Designing a nanobody against a bacterial ArsR family transcriptional regulator

The target regulator: MALAEPNRRRIIELIAANGKMASTDISSEFDISAPAVSQHLKVLRETGLVLVEKRAQQRIYSLDARGIEETWEWLNQMRAHWNARFDALDALLLKEHDKPKGRKR

The starting nanobody: EVQLQASGGGLVQAGGSLRLSCAASGSGFIVVAMAWYRQSPGKERELVAKSHYEEKTYADSVKGRFTISNDAAKNTVDLQMNSLKPEDTAVYYCNAQVLVFLPGPVEKYDVWGQGTQVTVSS

Backbone model:
């Protein structure tokens, strides 16, 4: 998943805070190499999370709101799905815990 | 923090037109939808129009008379209100659904503007 990688999450946050950004400005915020940042941006674009436009000799990145929202909704649904399963397990564990000790009493 | 600033209300005669505008400001967010709601005295707040990317949704009572438009680059939404009727008299509220990235977990929020009075005289 594109957002499992921490640098890609950081890129999204950076663009969100600053709006449109040139690739060079994005790269300047990271300790990893410019080609590594460029590969992350490629993954983000290919998965529909950022948009790129060429302006002269620069690539300008912005967030793709539709792709971001769709990804967030999917993750939120998965979180809700797993929370429901964990709540059911917790209820079973509480039921096991509350079993009467009267068998030996 | 995301804030909404709405403008454009006022008094107009029946059959007239008004244009409402709303802008979202702040940093660390994206706007996923913007909408206009209205509330008449003694009634619940109701959706008037919503813009979600290319999708526009209108209340039945305003279809054909009102047009919602947005400028995603400016985080603005406008409501063009034509052929106004006295029944359109209400306080109009701008709403934005936003995803907020900083600080903390990404969360979706509704943000509301302060409301603007629209009065349509017969």
């Amino acid at each position: 998943m594109a957002l499992a990688e921490p640098n890609r999450r950081r890129i999204i946050e950076l663009i969100a805070a600053n709006g449109k950004m040139a690739s060079t400005d994005i790269s300047s915020e990271f300790d990893i190499s410019a080609p590594a940042v460029s590969q992350h941006l490629k993954v983000l674009r290919e998965t529909g999370l950022v948009l790129v436009e060429k302006r002269a000799q620069q690539r300008i990145y912005s967030l793709d709101a539709r792709g971001i929202e769709e990804t967030w909704e999917w993750l939120n649904q998965m979180r809700a799905h797993w929370n429901a399963r964990f709540d059911a397990l917790d209820a079973l564990l509480l039921k096991e815990h509350d079993k009467p000790k009267g068998r030996k009493r | 923090e995301v804030q909404l600033q709405a403008s454009g209300g006022g008094l107009v005669q029946a059959g007239g037109s008004l244009r409402l505008s709303c802008a979202a400001s702040g940093s660390g967010f994206i706007v996923v939808a913007m909408a206009w709601y209205r509330q008449s005295p003694g009634k619940e707040r109701e959706l008037v129009a919503k813009s979600h990317y290319e999708e526009k949704t209108y209340a039945d009572s305003v279809k054909g008379r009102f047009t919602i438009s947005n400028d995603a680059a400016k985080n603005t939404v406008d409501l063009q209100m034509n052929s106004l009727k006295p029944e359109d008299t209400a306080v109009y509220y701008c709403n934005a659904q936003v995803l907020v990235f900083l600080p903390g977990p990404v969360e979706k929020y509704d943000v509301w503007g302060q409301g603007t009075q629209v009065t349509v005289s017969s």

The site is mostly helical. The target offers a nonpolar patch around Ile12, Ala16, Leu63, Ala65, Ile68 and Trp72, alongside positive Arg66 and negative Glu69 and Glu73. Numbering is sequential along each chain, with no antibody scheme, and every change is in the binder. All structures and binding effects here are computed rather than measured.

1. Binder Gly28 makes a backbone hydrogen bond with target Ala16, Val32 touches target Glu69, and Lys108 pairs with target Glu69 and Glu73 while touching Trp72. Does Gly28Asn/Val32Thr/Lys108Arg weaken binding? No, it is predicted to strengthen it, and this mutant becomes the current lead. Thr32 and Arg108 keep those partners, while Asn28 adds contact with target Ala17. That addition may help, though no change is tested alone.

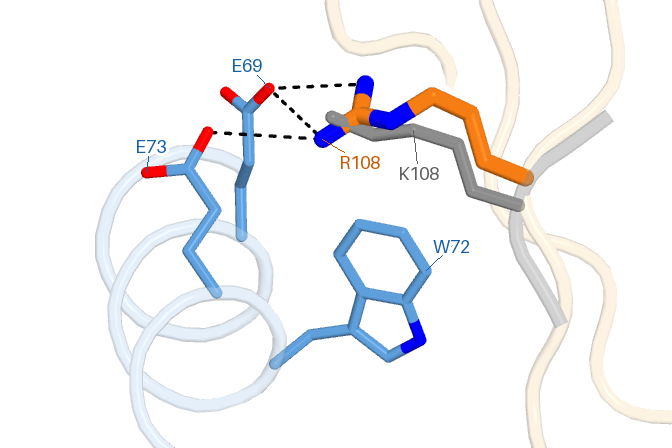
Lys108Arg beside target Glu69, Trp72 and Glu73, with the old side chain gray, the new one orange and target residues blue. The close-ups each come from a single predicted structure, whose polar contacts are dashed; the text counts only contacts that most of the models share.

2. Binder Val31 grazes target Ala65, Glu54 pairs with target Arg66, and Leu99 rests on target Glu69 and Trp72. If built, would Val31Gln/Glu54Gln/Leu99Glu beat the current lead? Probably not; it is predicted to fall far short. No reliable pose emerges. Plausibly, Glu99 repels target Glu69, while neutral Gln54 gives up a salt bridge.

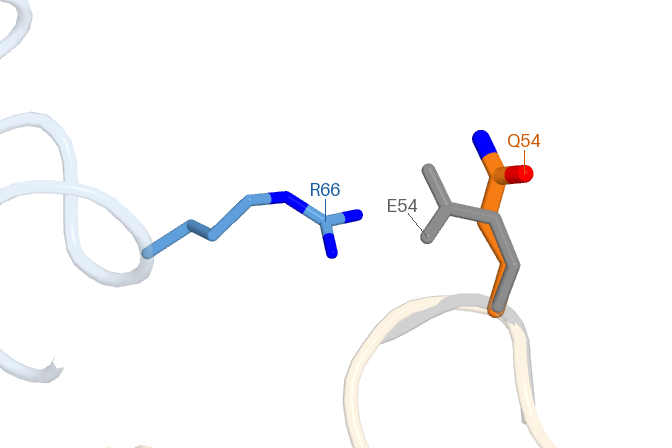
Glu54Gln near target Arg66, overlaid on the earlier design's pose.

3. Binder Phe29 brushes target Ala16, Glu54 pairs with target Arg66, and Phe101 covers target Ala16 and Leu63. Any binding penalty from Phe29Leu/Glu54Asp/Phe101Gly? Yes, a large predicted one. Leu29 and Asp54 keep their partners, but Gly101 makes no lasting contact. Removing the ring probably uncovers nonpolar surface, despite a new contact between binder Pro103 and target Glu13.

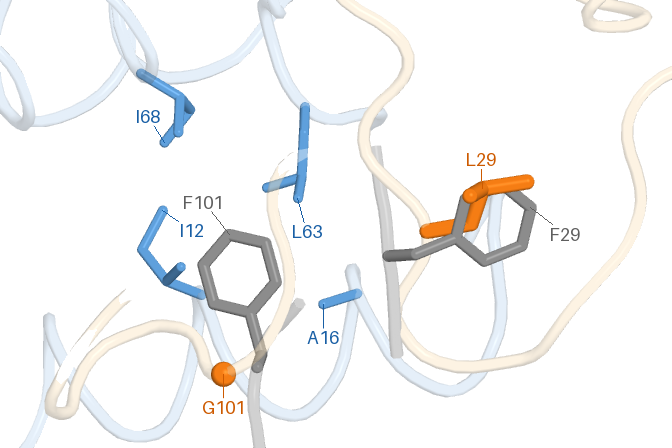
Phe101Gly/Phe29Leu with target Ile12, Ala16, Leu63 and Ile68.

4. Binder Asn28 meets target Ala16 and Ala17, His52 hydrogen-bonds to target Glu69, and Arg108 spans target Glu69, Trp72 and Glu73. Should we expect Asn28Ser/His52Arg/Arg108Lys to leave binding intact, or alter it? Alter it, for the worse, the prediction says. Arg52 forms a salt bridge to target Glu69 and Lys108 keeps its partners, but Ser28 loses the backbone hydrogen bond, which may contribute.

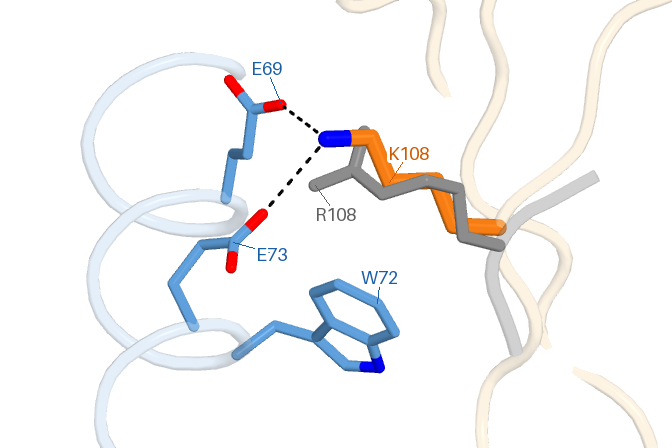
Arg108Lys with target Glu69, Trp72 and Glu73.

5. Binder Thr32 and Leu99 touch target Glu69, while Leu99 and, faintly, Glu107 meet target Trp72. Would Thr32Val/Leu99Arg/Glu107Ile be expected to bind less well than the current lead? Yes, far weaker binding is predicted. The binder cannot be placed with confidence. Since Val32 was accommodated at the start, the likelier culprit is charged arginine in leucine's snug position.

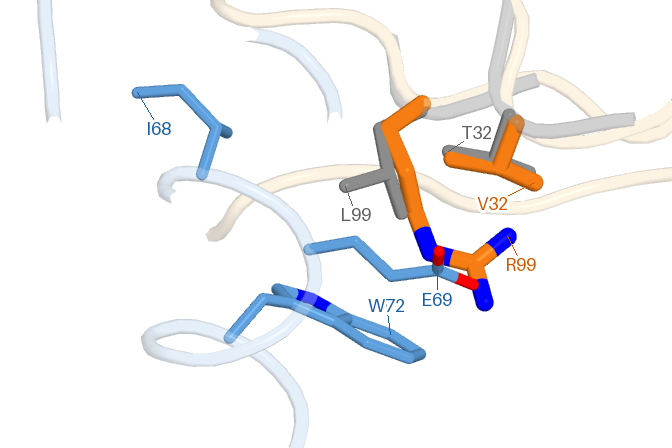
Leu99Arg/Thr32Val near target Ile68, Glu69 and Trp72, overlaid on the earlier design's pose.

6. Binder Ile30 lies against target Leu63, Ala65 and Ile68; Tyr53 against target Ala65, Arg66 and Glu69; and Arg108 against target Glu69, Trp72 and Glu73. Does Ile30Leu/Tyr53Asp/Arg108Tyr improve binding? No, predicted binding is much worse. The pose is uncertain, but adding an acid and removing a positive charge near the target's glutamates is probably costly.

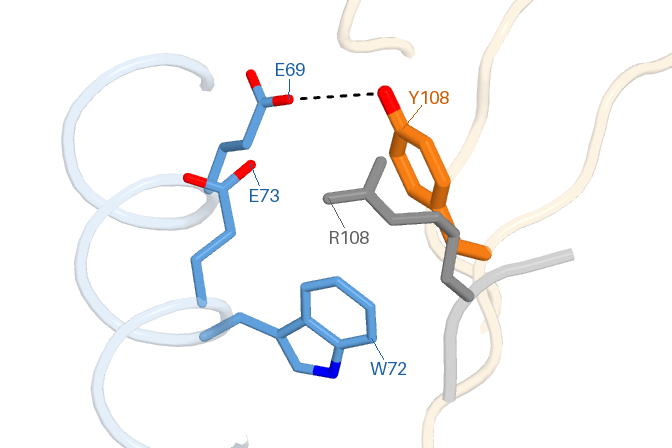
Arg108Tyr with target Glu69, Trp72 and Glu73.

7. Binder Ile30 touches target Leu63, Ala65 and Ile68, His52 bonds to target Glu69, and Tyr109 has no regular partner. Does Ile30Val/His52Arg/Tyr109Ala weaken binding? No, predicted binding strengthens, making this the current lead. Val30 still reaches target Leu63 and Ala65, Ala109 stays unengaged, and Arg52 forms a salt bridge with target Glu69. That pairing may help, although it did not rescue mutant 4.

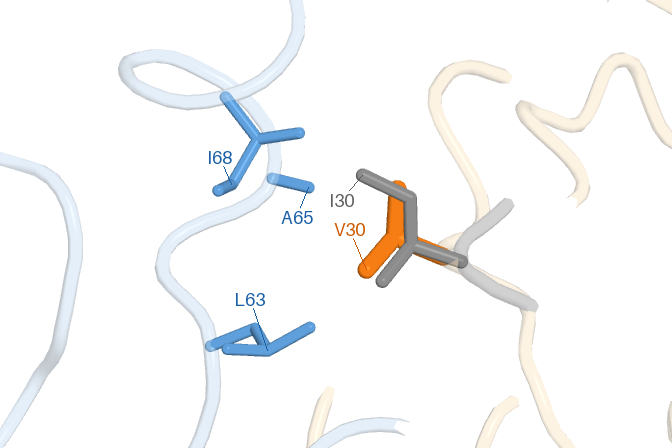
Ile30Val with target Leu63, Ala65 and Ile68.

8. Binder Glu54 pairs with target Arg66, Pro105 has no lasting contact, and Val106 holds target Trp72 through packing and a backbone hydrogen bond. Assuming Glu54Asp/Pro105Gly/Val106Trp were built, would it beat the current lead? Most likely, yes, by prediction, and all three changes carry forward. Those contacts survive, Gly105 stays unengaged, and Trp106 also reaches target Leu3 and Ile68. Its broad ring plausibly buries more nonpolar surface.

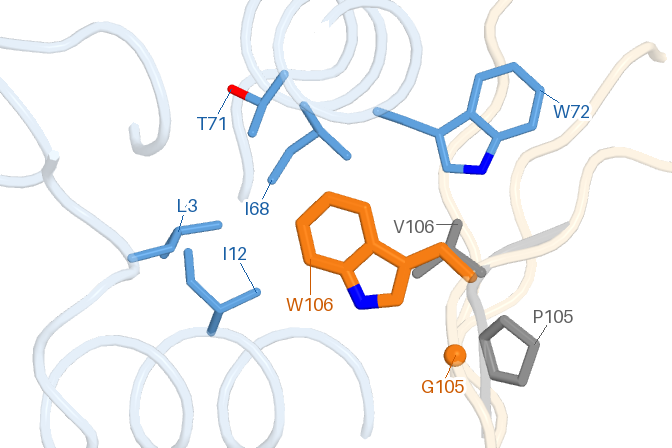
Val106Trp/Pro105Gly with target Leu3, Ile68 and Trp72.

9. Binder Phe29 grazes target Ala16, Thr32 touches target Glu69, and Trp106 covers target Leu3, Ile68 and Trp72. Any penalty from Phe29Tyr/Thr32Ala/Trp106His? Yes, a heavy one is predicted. Without a dependable pose, we can only suspect that the smaller, more polar histidine covers that patch poorly.

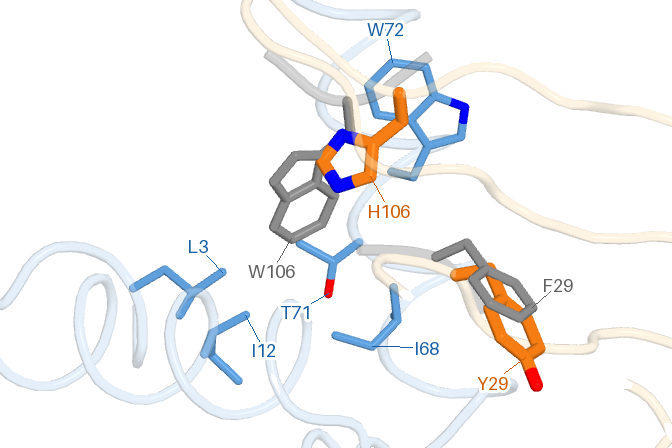
Trp106His/Phe29Tyr with target Leu3, Ile68 and Trp72.

10. Binder Asn28 hydrogen-bonds to target Ala16 and Ala17, and Tyr53 to target Ala65 and Glu69, while Leu99 touches target Ile68, Glu69 and Trp72. Should we expect Asn28Thr/Tyr53Glu/Leu99Asp to preserve binding, or alter it? Alter it, with a steep predicted decline. No convincing pose is found, perhaps because both new acids repel target Glu69.

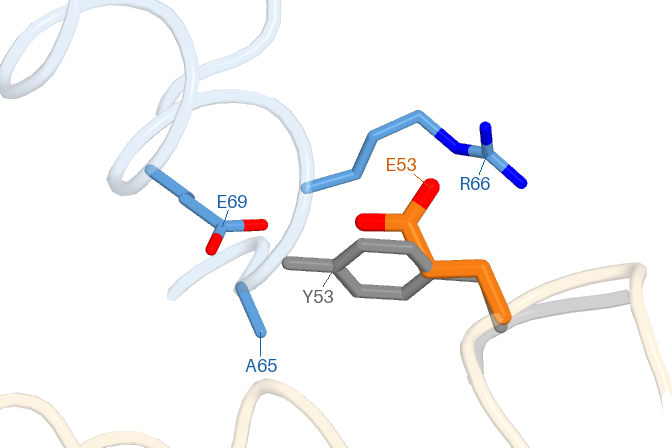
Tyr53Glu near target Ala65, Arg66 and Glu69, overlaid on the earlier design's pose.

11. Binder Arg52 pairs with target Glu69, Tyr53 engages target Ala65, Arg66 and Glu69, and Glu107 skims target Trp72. Would poorer binding be expected from Arg52Trp/Tyr53Lys/Glu107Val? Yes, much poorer binding is predicted. Trp52 offers only a hydrogen bond, while Lys53 and Val107 scarcely meet the target. Positive charge apparently cannot replace tyrosine's fit, at least with Arg52 gone.

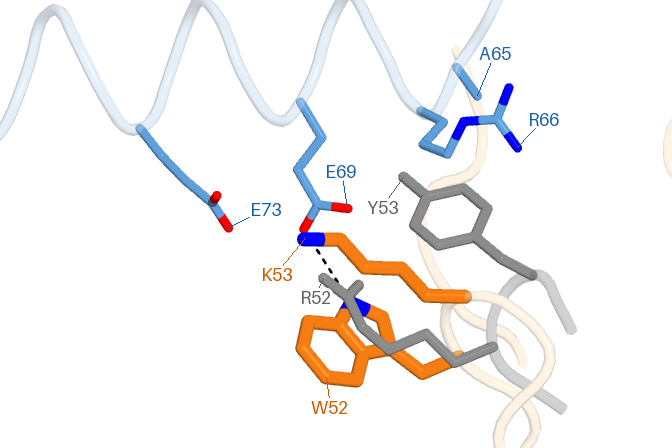
Tyr53Lys/Arg52Trp with target Ala65, Arg66, Glu69 and Glu73.

12. Binder Tyr53, Leu99 and Arg108 surround target Glu69 with a hydrogen bond, packing and a salt bridge, respectively. Does Tyr53Phe/Leu99Phe/Arg108Lys bind better? No, it is predicted to bind far worse. Phe99 keeps leucine's partners, but Phe53 makes no hydrogen bonds and Lys108 no salt bridges. Packing alone seems insufficient here.

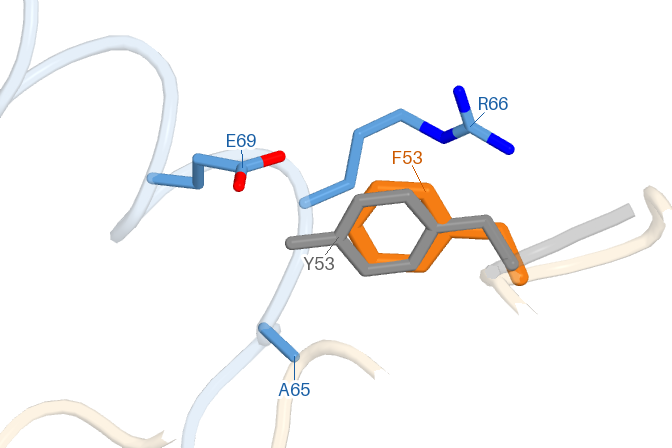
Tyr53Phe with target Ala65, Arg66 and Glu69.

13. Binder Ser27 brushes target Ala16 and Ala17, Thr32 touches target Glu69, and Tyr53 engages target Ala65, Arg66 and Glu69. Does Ser27Ile/Thr32Ser/Tyr53Ile weaken binding? Yes, sharply, in the prediction. The pose is unresolved, but isoleucine's lack of both ring and hydroxyl is a plausible cause.

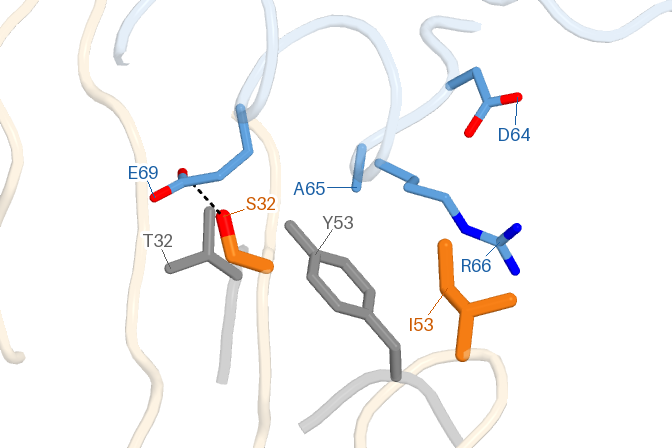
Tyr53Ile/Thr32Ser with target Asp64, Ala65, Arg66 and Glu69.

14. Binder Val30 and Phe101 share target Leu63 and Ile68, while Tyr53 bonds to target Ala65 and Glu69. If made, would Val30Ala/Tyr53Phe/Phe101Tyr beat the current lead? Probably not; it is expected to trail badly. Ala30 touches only target Ala65, Tyr101 turns to target Glu13, and Phe53 trades tyrosine's hydrogen bonds for a backbone bond to target Arg66. Binder Trp106 also shifts, suggesting disturbed nonpolar packing.

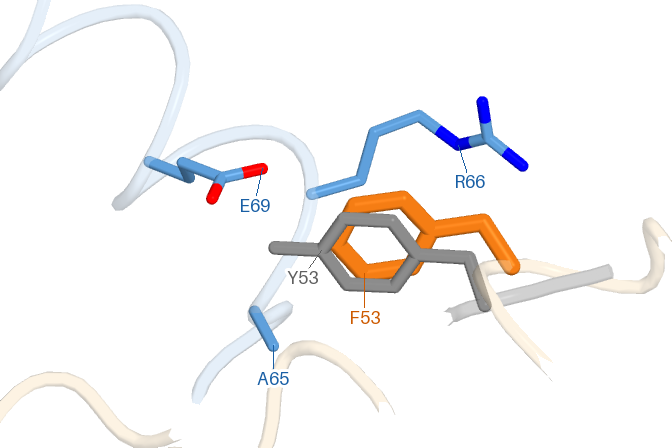
Tyr53Phe beside target Ala65, Arg66 and Glu69.

15. Binder Asn28 bonds to target Ala16 and Ala17, Phe29 grazes the former, and Tyr53 bonds to target Ala65 and Glu69. Any penalty from Asn28Ser/Phe29Tyr/Tyr53His? Yes, one is predicted. Tyr29 remains peripheral, and Ser28 loses target Ala17. His53 keeps ring packing and bonds to target Glu69 and Arg66 but no longer Ala65, so it may be only a partial substitute.

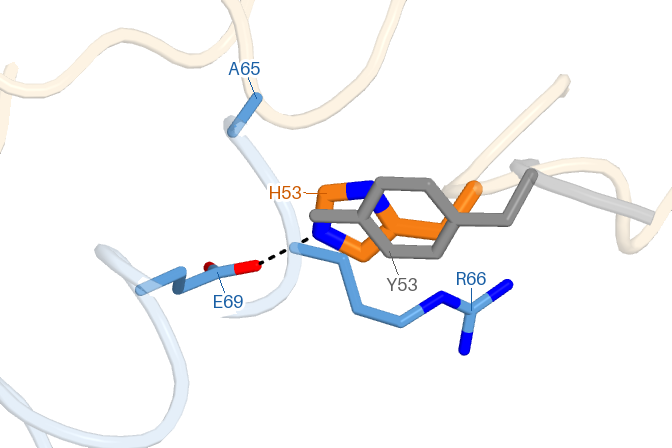
Tyr53His with target Ala65, Arg66 and Glu69.

16. Binder Arg52 and Arg108 pair with the target's glutamates, and Leu99 touches target Ile68, Glu69 and Trp72. Should we expect Arg52Asn/Leu99Met/Arg108Met to leave binding intact, or alter it? Alter it, greatly for the worse, by prediction. Asn52 disengages, Met99 retains only target Trp72, and Met108 offers only packing. The lost salt bridges probably matter, as may binder Trp106's lost backbone bond.

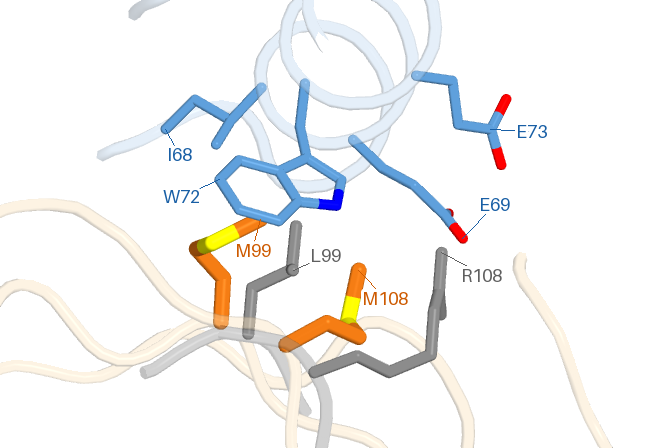
Arg108Met/Leu99Met with target Ile68, Glu69, Trp72 and Glu73.

17. Binder Tyr53 bonds to target Ala65 and Glu69, Trp106 covers target Leu3, Ile68 and Trp72, and Glu107 skims the last. Would Tyr53Phe/Trp106Phe/Glu107Gln be expected to bind less well than the current lead? Yes, weaker binding is predicted. Gln107 stays marginal, Phe53 loses the hydrogen bonds, and Phe106 misses target Leu3. Either loss could contribute.

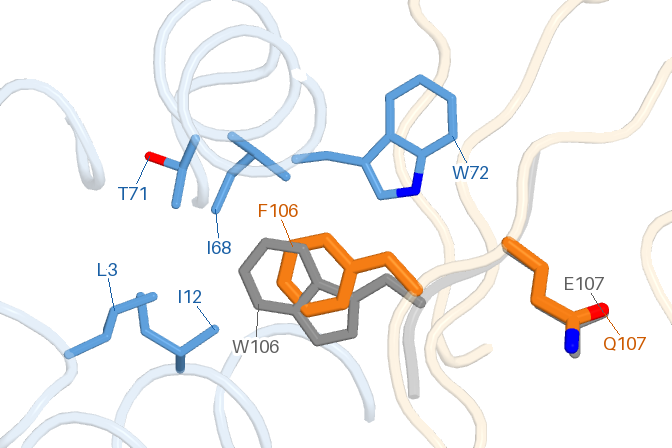
Trp106Phe/Glu107Gln with target Leu3, Ile68 and Trp72.

18. Binder Val30 touches target Leu63, Ala65 and Ile68, Gly105 has no regular partner, and Trp106 covers target Leu3, Ile68 and Trp72. Does Val30Leu/Gly105Pro/Trp106Ile improve binding? No, predicted binding falls. Leu30 keeps its partners and Pro105 gains none, but Ile106 holds only target Trp72. Binder Leu99 and Phe101 also lose target Ile68, suggesting looser packing.

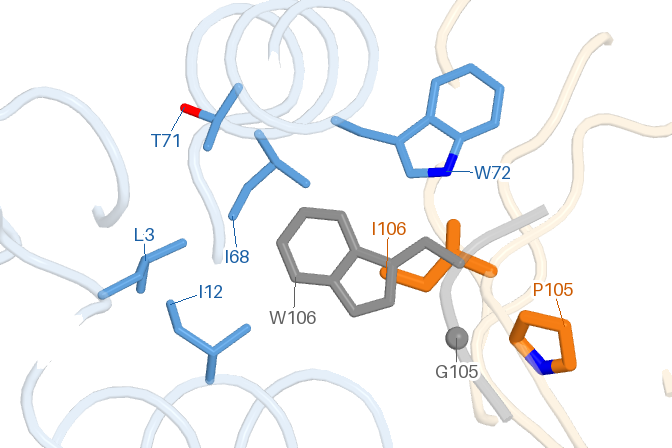
Trp106Ile/Gly105Pro with target Leu3, Ile68 and Trp72.

19. Binder Phe101 covers target Ala16, Leu63 and Ile68, Trp106 covers target Leu3, Ile68 and Trp72, and Glu107 grazes the last. Does Phe101Val/Trp106Ile/Glu107Met weaken binding? No, predicted binding looks about the same, and the current lead stays. Val101 keeps only target Ala16, Ile106 only target Trp72, and Met107 remains marginal. Although binder Pro103 gains target Glu13, the contacts do not explain the tie.

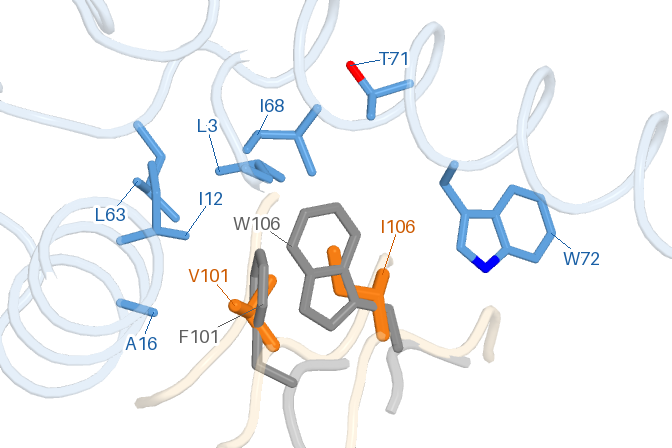
Trp106Ile/Phe101Val with target Leu3, Ala16, Leu63, Ile68 and Trp72.

The best design is mutant 8, carrying Gly28Asn/Ile30Val/Val32Thr/His52Arg/Glu54Asp/Pro105Gly/Val106Trp/Lys108Arg/Tyr109Ala. It has a confidently modelled interface and is predicted to bind far better than the starting nanobody.

Its sequence: EVQLQASGGGLVQAGGSLRLSCAASGSNFVVTAMAWYRQSPGKERELVAKSRYDEKTYADSVKGRFTISNDAAKNTVDLQMNSLKPEDTAVYYCNAQVLVFLPGGWERADVWGQGTQVTVSS

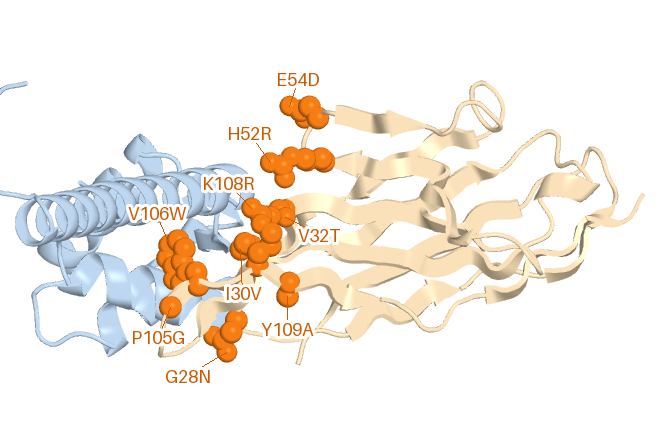
The final complex, with the target pale blue, the binder pale orange and side chains that differ from the start as orange spheres.

What does this target want from a binder? Because changes always come in threes, each preference is an inference. The predictions favor complementary charges: arginines at binder positions 52 and 108 for target Glu69, the latter also reaching Glu73, and an acid at 54 for target Arg66. They consistently favor binder Tyr53, whose ring and hydroxyl combine packing with hydrogen bonding, and Leu99 against target Ile68, Glu69 and Trp72. Every mutant replacing either fares worse.

Around these, the predictions favor binder Asn28 along the backbone of target Ala16 and Ala17, Thr32 beside target Glu69, and nonpolar cover from Val30, Phe101 and Trp106, though valine at 101 with isoleucine at 106 holds level in one combination. They disfavor charge at 53 or 99, loss of the arginine salt bridges, and trimming positions 30 or 101 until little side chain remains.